# Designing a minibinder against a DUF7673 family protein

The target is a DUF7673 family protein from *Shimia thalassica*, possibly a single domain of it.

Target sequence: MSKRTLMNNLNLEKISHRTTVQNSYDSLYEFAVRHDTPSSRVAGDVILATYNSETFKFDFHEIHSLSTVNIRAVLTILANHLKTREDAVEYLSEDQIDRLKVSRGFPAHTEFLQTGCTSEG

Starting binder sequence: SERSERYRRRVLAKARAAGIPLSERKIRRIVSIFDILGLDDDEMDAIVILLIGNSDESLRLLARRLQ

Here is the predicted structure of the unmutated complex.
């Protein structure tokens, strides 16, 4: 029964946690790109804040406008980011992140010459 | 419950470290959010500061939404 998959509880917990974080990023990303509403912008802003917190910020109070699933997703990715220092690039592709950046007026594939957030809440 | 009491102790420790007084009502609401989310201690410690900065009403609404 013991396999090379490392079936101990610690390995299973790591896989479960990474999957939970991945699903949370996926849920927020889908909402952010499929809609153009104030709440869908909040979802994208949270993702970008875990990508580059110096450039992208969000108002934590605004998460109340999200669905229950997406509020849970926000808290999950924030907890992971603050605990592990993992960025959104660990879970989303650069093309996905670029889409969020471009929708807010930032250039794709560049972090140079950032002057602040251009979006308004 | 014993889990809720553990969460409570950690919330109080974090608030003390940050110099932020919390009302008993606010503590209960933050603990409720942690219980609903099922966070481990490290995750809880990471986001507690974000929750402490919210009003009692905001936390009440958040806890309701998560249930």

All structures and binding effects described here are computed predictions, not measurements.

## 1. E43W and L50R

The first candidate replaces Glu43 and Leu50 in the binder's third helix. Neither has assignable contacts, because the starting design cannot be placed reliably on the target.

Predicted binding is weaker. The candidate also lacks a dependable placement, so contacts cannot explain the decline. The starting sequence remains the working design.

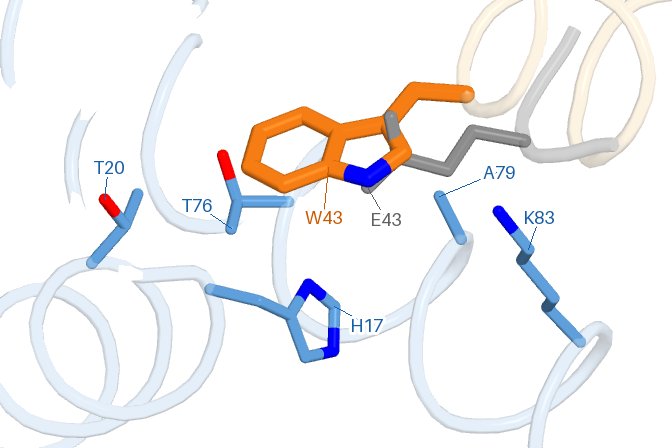
E43W near target His17, Ala79 and Lys83; in close-ups, the old side chain is gray, the new one orange and target residues blue. Here and below, any dashes link polar atoms that lie close in one sampled model; some don't hold up in repeat predictions, and the text doesn't count them.

## 2. D40E and I47T

Binder loop residue Asp40 is lengthened, and Ile47 in the third helix becomes polar. Their original partners are unknown.

Predicted affinity decreases, and both substitutions are dropped. Threonine offers less hydrophobic surface than isoleucine, but with the complex still uncertain, that explanation is tentative.

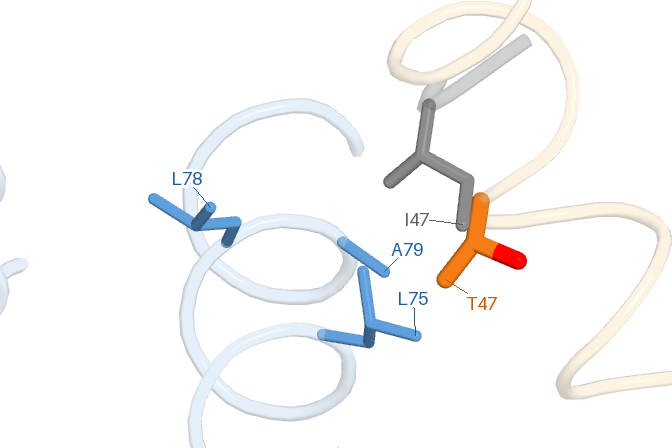
I47T with target Leu75, Leu78 and Ala79.

## 3. D42G and I47L

Two residues of the binder's third helix change, again without known partners: Asp42 loses its side chain, and Ile47 becomes its isomer.

Predicted affinity increases, and this becomes the working design. A defined complex emerges, with Leu47 against target Leu78 and Ala79, and Gly42 just grazing target Lys83. Leucine, which branches farther from the backbone, may fit this nonpolar helix face better, although the glycine could also contribute.

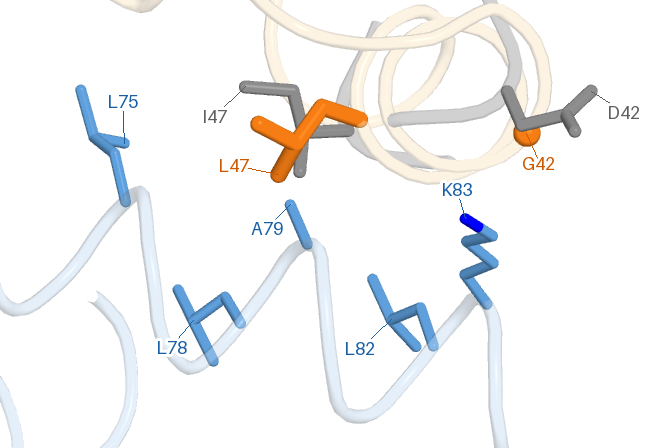
I47L and D42G with target Leu75, Leu78, Ala79 and Lys83.

## 4. S58L and R65I

Both substitutions make the binder's fourth helix more hydrophobic. Ser58 hydrogen-bonds to target His64. Arg65 hydrogen-bonds to target Thr68 and the backbone of target His64 and Leu66, and lies against target Ile71.

Predicted binding is much weaker, so the working design stands. No reliable complex remains. Neither new side chain can form hydrogen bonds, a plausible cost beside exposed polar groups.

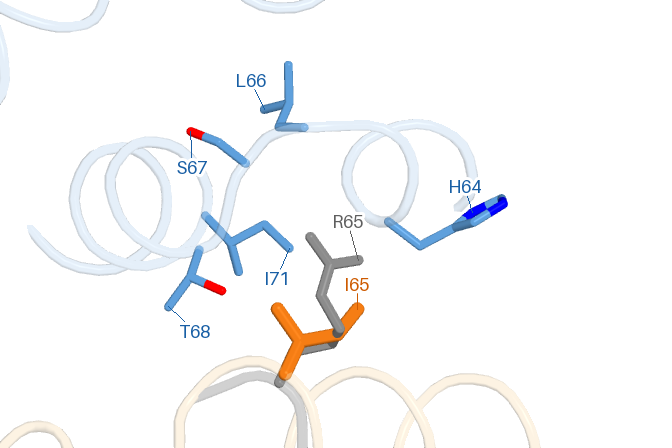
R65I with target His64, Leu66, Thr68 and Ile71.

## 5. N54R and S58T

Binder Asn54, in the loop before the fourth helix, rests against target Phe60 and becomes arginine. Ser58, the partner of target His64, gains a methyl group.

The pair strengthens predicted binding and is carried forward. Arg54 still meets target Phe60, while Thr58 contacts that ring and hydrogen-bonds to target His61. Threonine's combination of methyl and hydroxyl seems suited to these adjacent nonpolar and polar partners. Elsewhere, binder Leu47 shifts from target Leu78 to Leu75, and binder Leu37 and Ala46 gain contacts with target Arg72 and Lys83, respectively. Neither substitution can be credited alone.

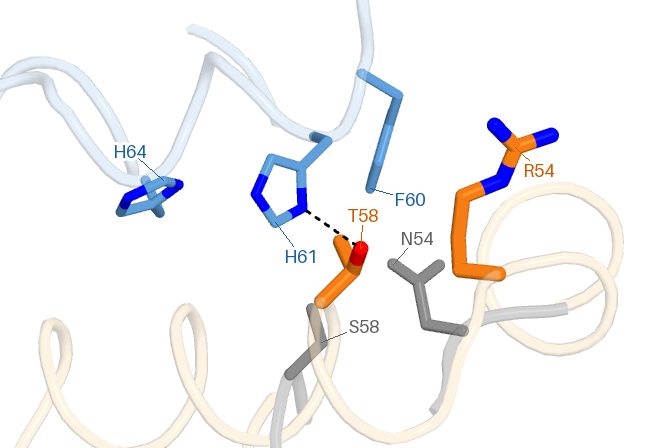
S58T and N54R with target Phe60, His61 and His64.

## 6. L37N and R65S

Leu37, in the binder's second helix, lies against target Arg72 and Leu75. Binder Arg65 contacts target Ile71 and hydrogen-bonds to target His64, Leu66 and Thr68. Both become small polar residues.

Predicted affinity is essentially unchanged, and the working design is kept. Asn37 only brushes its partners, but Ser65 retains hydrogen bonds to the backbone of target His64 and, through its own backbone, to Thr68. Binder Leu62 also reaches target Ile71. These contacts may offset the losses, suggesting that neither original side chain is indispensable.

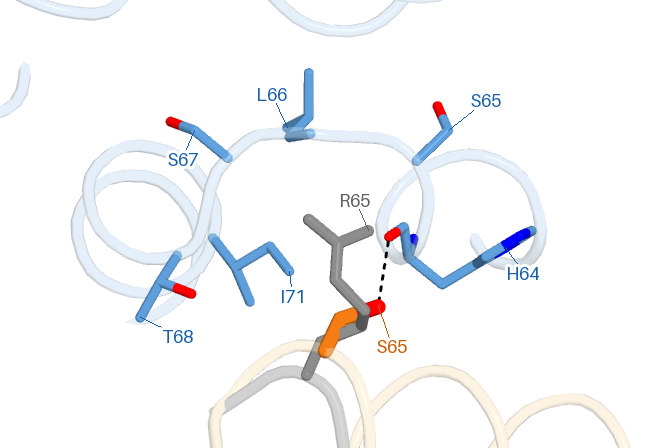
R65S with target His64, Leu66, Thr68 and Ile71.

## 7. R54V and L61I

Binder Arg54 contacts target Phe60, and Leu61, in the fourth helix, contacts target His64. Both receive beta-branched side chains, which fork next to the backbone.

Predicted affinity decreases sharply, and the pair is discarded. Val54 and Ile61 keep the same partners, so contacts do not explain the drop. Losing arginine's reach or charge may matter, as may isoleucine's lower helix propensity.

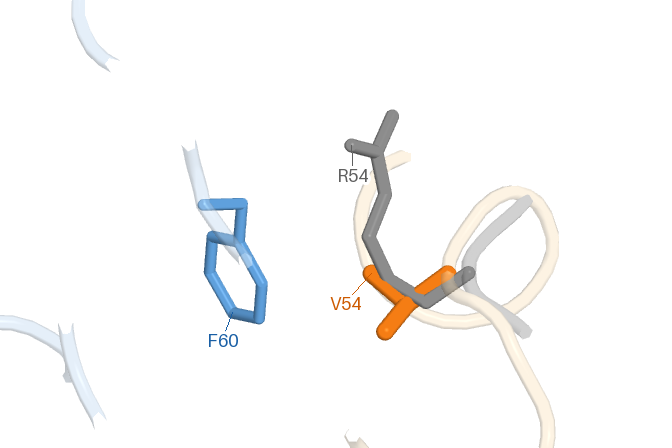
R54V with target Phe60.

## 8. R54L and R65Q

This candidate neutralizes two binder arginines: Arg54, beside target Phe60, and Arg65, which hydrogen-bonds along the target's His64 to Thr68 stretch.

The result is much weaker predicted binding, and both arginines stay. The candidate has no dependable placement. Since serine was tolerated at 65, suspicion falls somewhat more on position 54, though glutamine need not behave like serine.

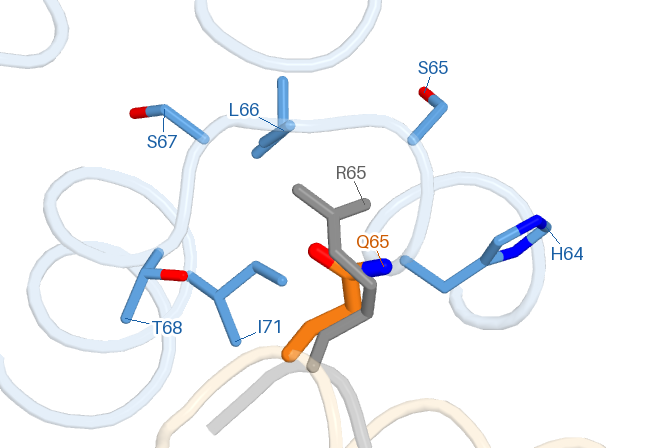
R65Q, laid onto the earlier design's pose, with target His64, Leu66, Thr68 and Ile71.

## 9. A46W and L50V

In the binder's third helix, Ala46 touches target Leu82 and Lys83, and Leu50 touches target Leu78 and Leu82. The first grows and the second shrinks.

Predicted affinity falls steeply, and neither substitution is retained. Trp46 keeps alanine's partners, whereas Val50 meets target Phe60 instead of the leucines. The bulky indole may crowd the helices, or valine may leave space unfilled.

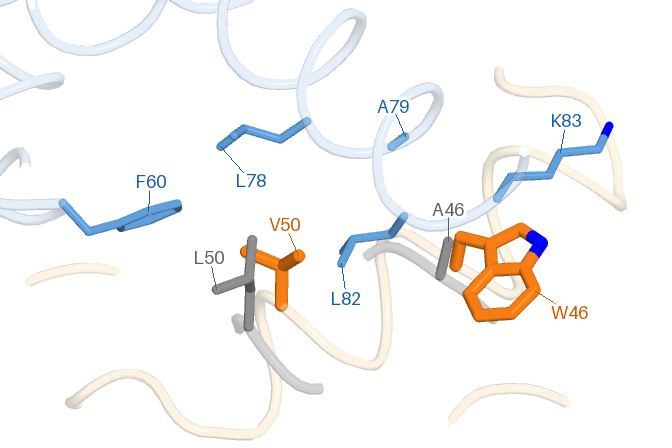
A46W and L50V with target Phe60, Leu78, Leu82 and Lys83.

## 10. L50Y and L61F

Aromatic rings replace binder Leu50, beside target Leu78 and Leu82, and binder Leu61, beside target His64.

Predicted binding is far weaker, leaving the working design in place. The complex becomes uncertain. One or both sites may accommodate a flexible leucine more readily than a large, rigid ring.

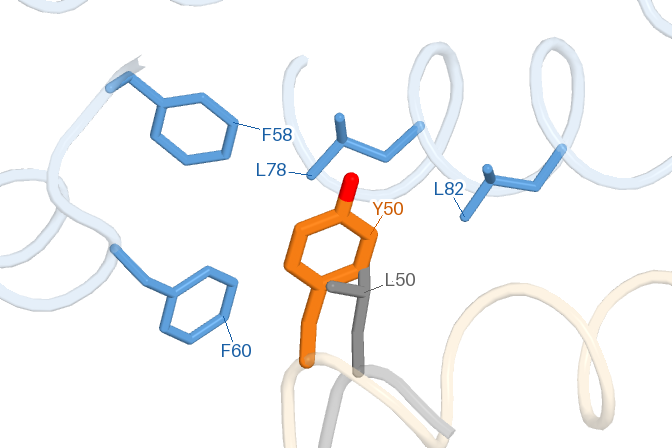
L50Y with target Phe60, Leu78 and Leu82.

## 11. L50D and R54M

Binder Leu50, which contacts target Leu78 and Leu82, becomes acidic. Binder Arg54, next to target Phe60, becomes methionine.

A large decrease in predicted affinity follows, and the candidate is set aside. The binder docks differently, with Asp50 forming a salt bridge to target Arg72 and Met54 skimming target Leu75. Burying a carboxylate among leucines is costly, which may drive the move. A new salt bridge need not mean a better interface.

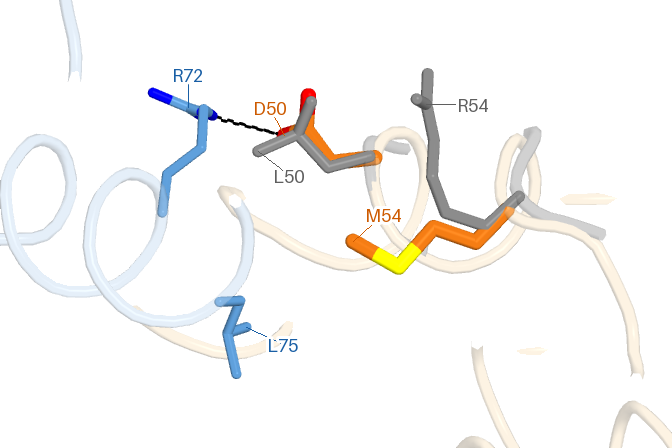
L50D and R54M with target Arg72 and Leu75, the old binder laid onto the new pose.

## 12. L37K and L62K

Lysines replace binder Leu37, against target Arg72 and Leu75, and binder Leu62, which reaches from the fourth helix to target Phe60, Ile63 and His64.

Predicted binding weakens greatly, so both leucines remain. No reliable placement is found. Lys62 would probably bury a charge in a largely nonpolar patch, and Lys37 could repel target Arg72.

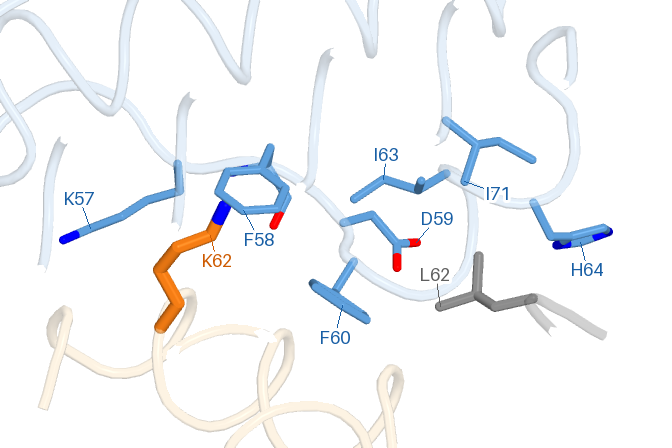
L62K, laid onto the earlier design's pose, with target Phe60, Ile63, His64 and Ile71.

## 13. E43D and L51F

In the binder's third helix, Glu43 hydrogen-bonds to target His17 and is shortened. Leu51 contacts target Phe60 and becomes aromatic.

Predicted binding is much stronger, making this the working design. Asp43 lies against target Ala79 and forms a salt bridge with target Lys83, which binder Asp40 relinquishes. Phe51 spans target Phe60 and Leu75. Binder Leu47 regains target Leu78, and binder Leu62 trades target Ile63 and His64 for Ile71. A better-placed charge and a fuller hydrophobic core probably help, though their shares cannot be separated.

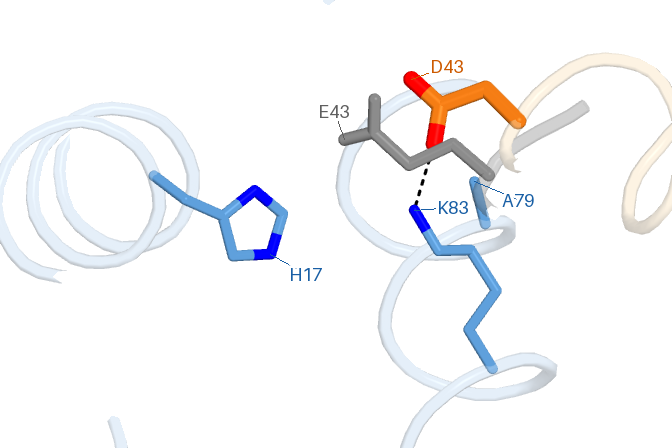
E43D with target His17, Ala79 and Lys83.

## 14. A18D and T58S

Ala18, in the binder's first helix, has no lasting target contact and becomes aspartate. Binder Thr58, which touches target Phe60 and His61 and hydrogen-bonds to the latter, reverts to serine.

Predicted affinity decreases markedly, and the working design is unchanged. Ser58 keeps the hydrogen bond but loses the packing, suggesting that the methyl group matters. Asp18 stays off the interface, yet could destabilize the binder's own fold.

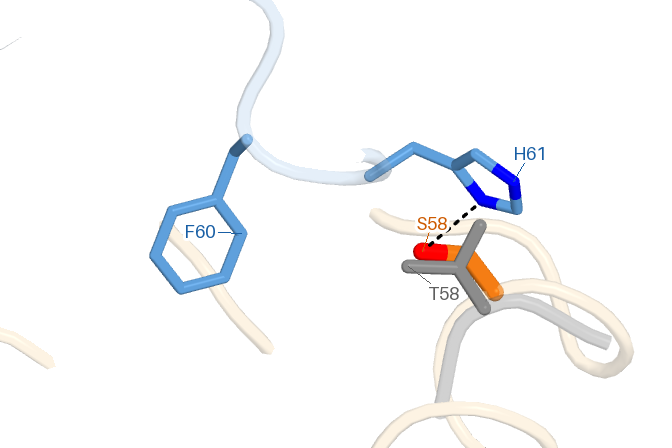
T58S with target Phe60 and His61.

## 15. S23T and L50I

Binder loop residue Ser23 makes no persistent target contact, and binder Leu50 now rests against target Phe60. Both substitutions are conservative.

Predicted binding is about the same, and neither is adopted. Thr23 remains off the interface, and Ile50 keeps the contact with target Phe60. Position 50 apparently accepts another aliphatic side chain of equal size.

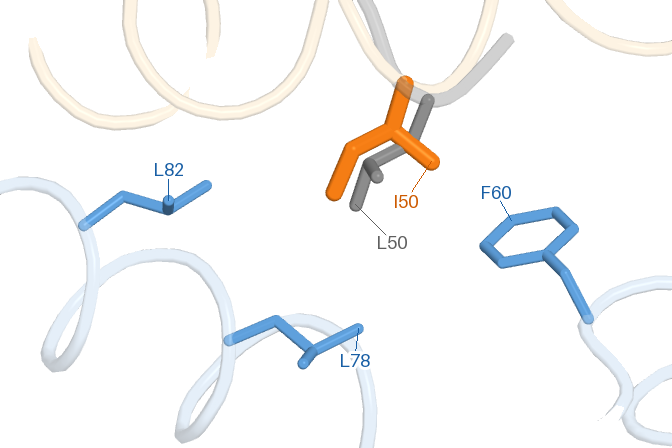
L50I with target Phe60, Leu78 and Leu82.

## 16. L62I and R65Y

Binder Leu62, which contacts target Phe60 and Ile71, becomes isoleucine. Binder Arg65, which touches target Ile71 and hydrogen-bonds to the backbone of target Leu66, becomes tyrosine.

Predicted affinity drops substantially, and the pair is rejected. The binder can no longer be positioned with confidence. Altered branching at 62 or a rigid ring at 65 may disturb the seating of the fourth helix.

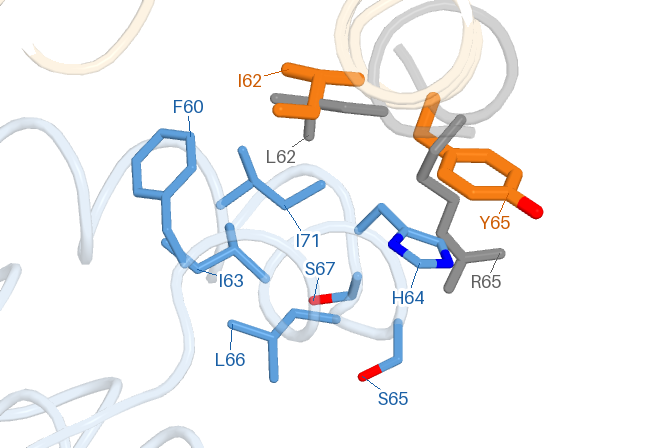
R65Y and L62I with target Phe60, His64, Leu66 and Ile71.

## 17. L62F and R65L

The same binder residues, Leu62 beside target Phe60 and Ile71 and Arg65 bonded to the target's Leu66 backbone, become phenylalanine and leucine.

Predicted binding is far weaker, so the working design stays. Phe62 adds contacts with target Ile63 and His64. Leu65 touches target His64 and Ile71, and its backbone bonds to target Thr68, but the bond to Leu66 disappears. The broader contact may not repay crowding or the loss of side-chain hydrogen bonding.

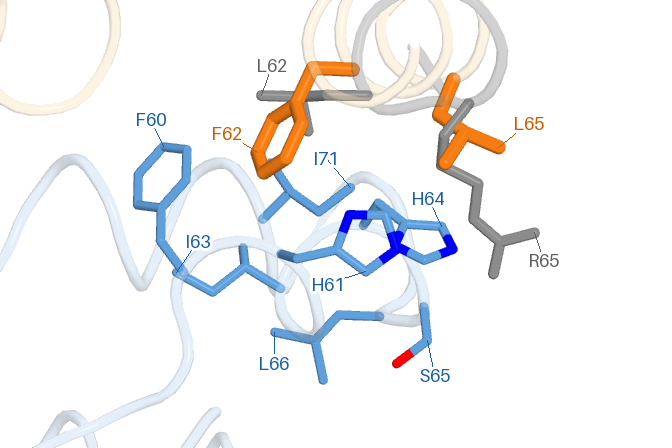
L62F and R65L with target Phe60, Ile63, His64, Leu66 and Ile71.

## 18. T58Y and L62F

Rings replace binder Thr58, beside target Phe60 and His61, and binder Leu62, beside target Phe60 and Ile71.

Predicted affinity decreases greatly, and neither ring is kept. Tyr58 hydrogen-bonds to the backbone of target Phe60 and contacts that residue, His61 and His64. Phe62 meets target Ile63, Ile71 and Leu75, while binder Leu61 loses target His64. The added bulk may displace the helix.

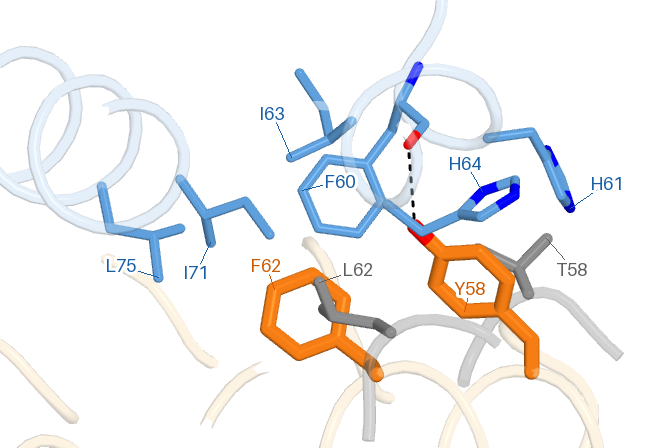
L62F and T58Y with target Phe60, His61, His64, Ile71 and Leu75.

## 19. L37K and L61Y

Binder Leu37 lies against target Arg72 and Leu75, with its backbone hydrogen-bonded to Arg72, and becomes lysine. Binder Leu61, against target His64, becomes tyrosine.

Predicted binding is much weaker, and both substitutions are dropped. Tyr61 keeps its partner and adds a hydrogen bond to its backbone. However, Lys37 leaves the interface, and binder Ile36 loses its backbone bond to target Arg72. Because neutral asparagine was tolerated at 37, charge repulsion is plausible, though the tyrosine may share responsibility.

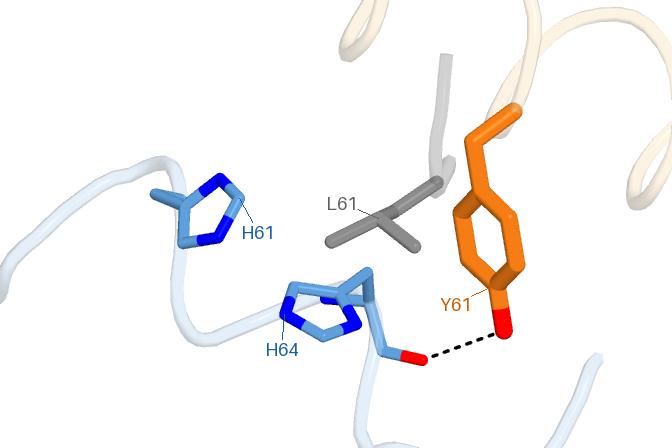
L61Y with target His61 and His64.

## What the target wants from a binder

The best design overall is candidate 13, which carries D42G, E43D, I47L, L51F, N54R and S58T. Its modelled interface is confident, and its predicted binding is far stronger than that of the starting design.

Final binder sequence: SERSERYRRRVLAKARAAGIPLSERKIRRIVSIFDILGLDDGDMDALVILFIGRSDETLRLLARRLQ

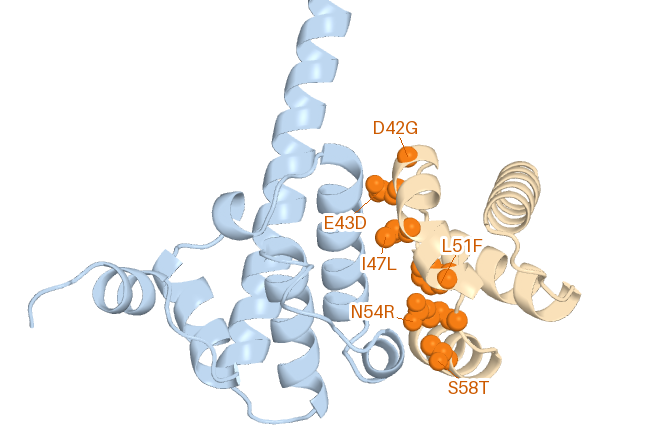
The final complex, with the target pale blue, the binder pale orange and side chains that differ from the start as orange spheres.

The predictions favor a fitted hydrophobic core over target Phe60, Ile71, Leu75, Leu78 and Ala79. The binder supplies leucine at 47, 62 and 66, phenylalanine at 51, and leucine or isoleucine at 50.

Around this core, they favor binder Asp43 and a small Ala46 at target Lys83, Arg54 at target Phe60, Thr58 at target Phe60 and His61, and Leu61 at target His64. Position 65 appears to suit arginine or serine, each hydrogen-bonding to the target backbone. The backbone of binder Ile36 and Leu37 engages target Arg72, with an uncharged side chain preferred at 37.

The predictions disfavor charges at binder positions 50 and 62, lysine at 37, hydrophobic replacements at 54 and 65, and aromatic rings at 46, 50, 58, 61 and 62. Because substitutions were made in pairs, each preference remains an inference, but added contacts alone repeatedly fail to raise predicted affinity.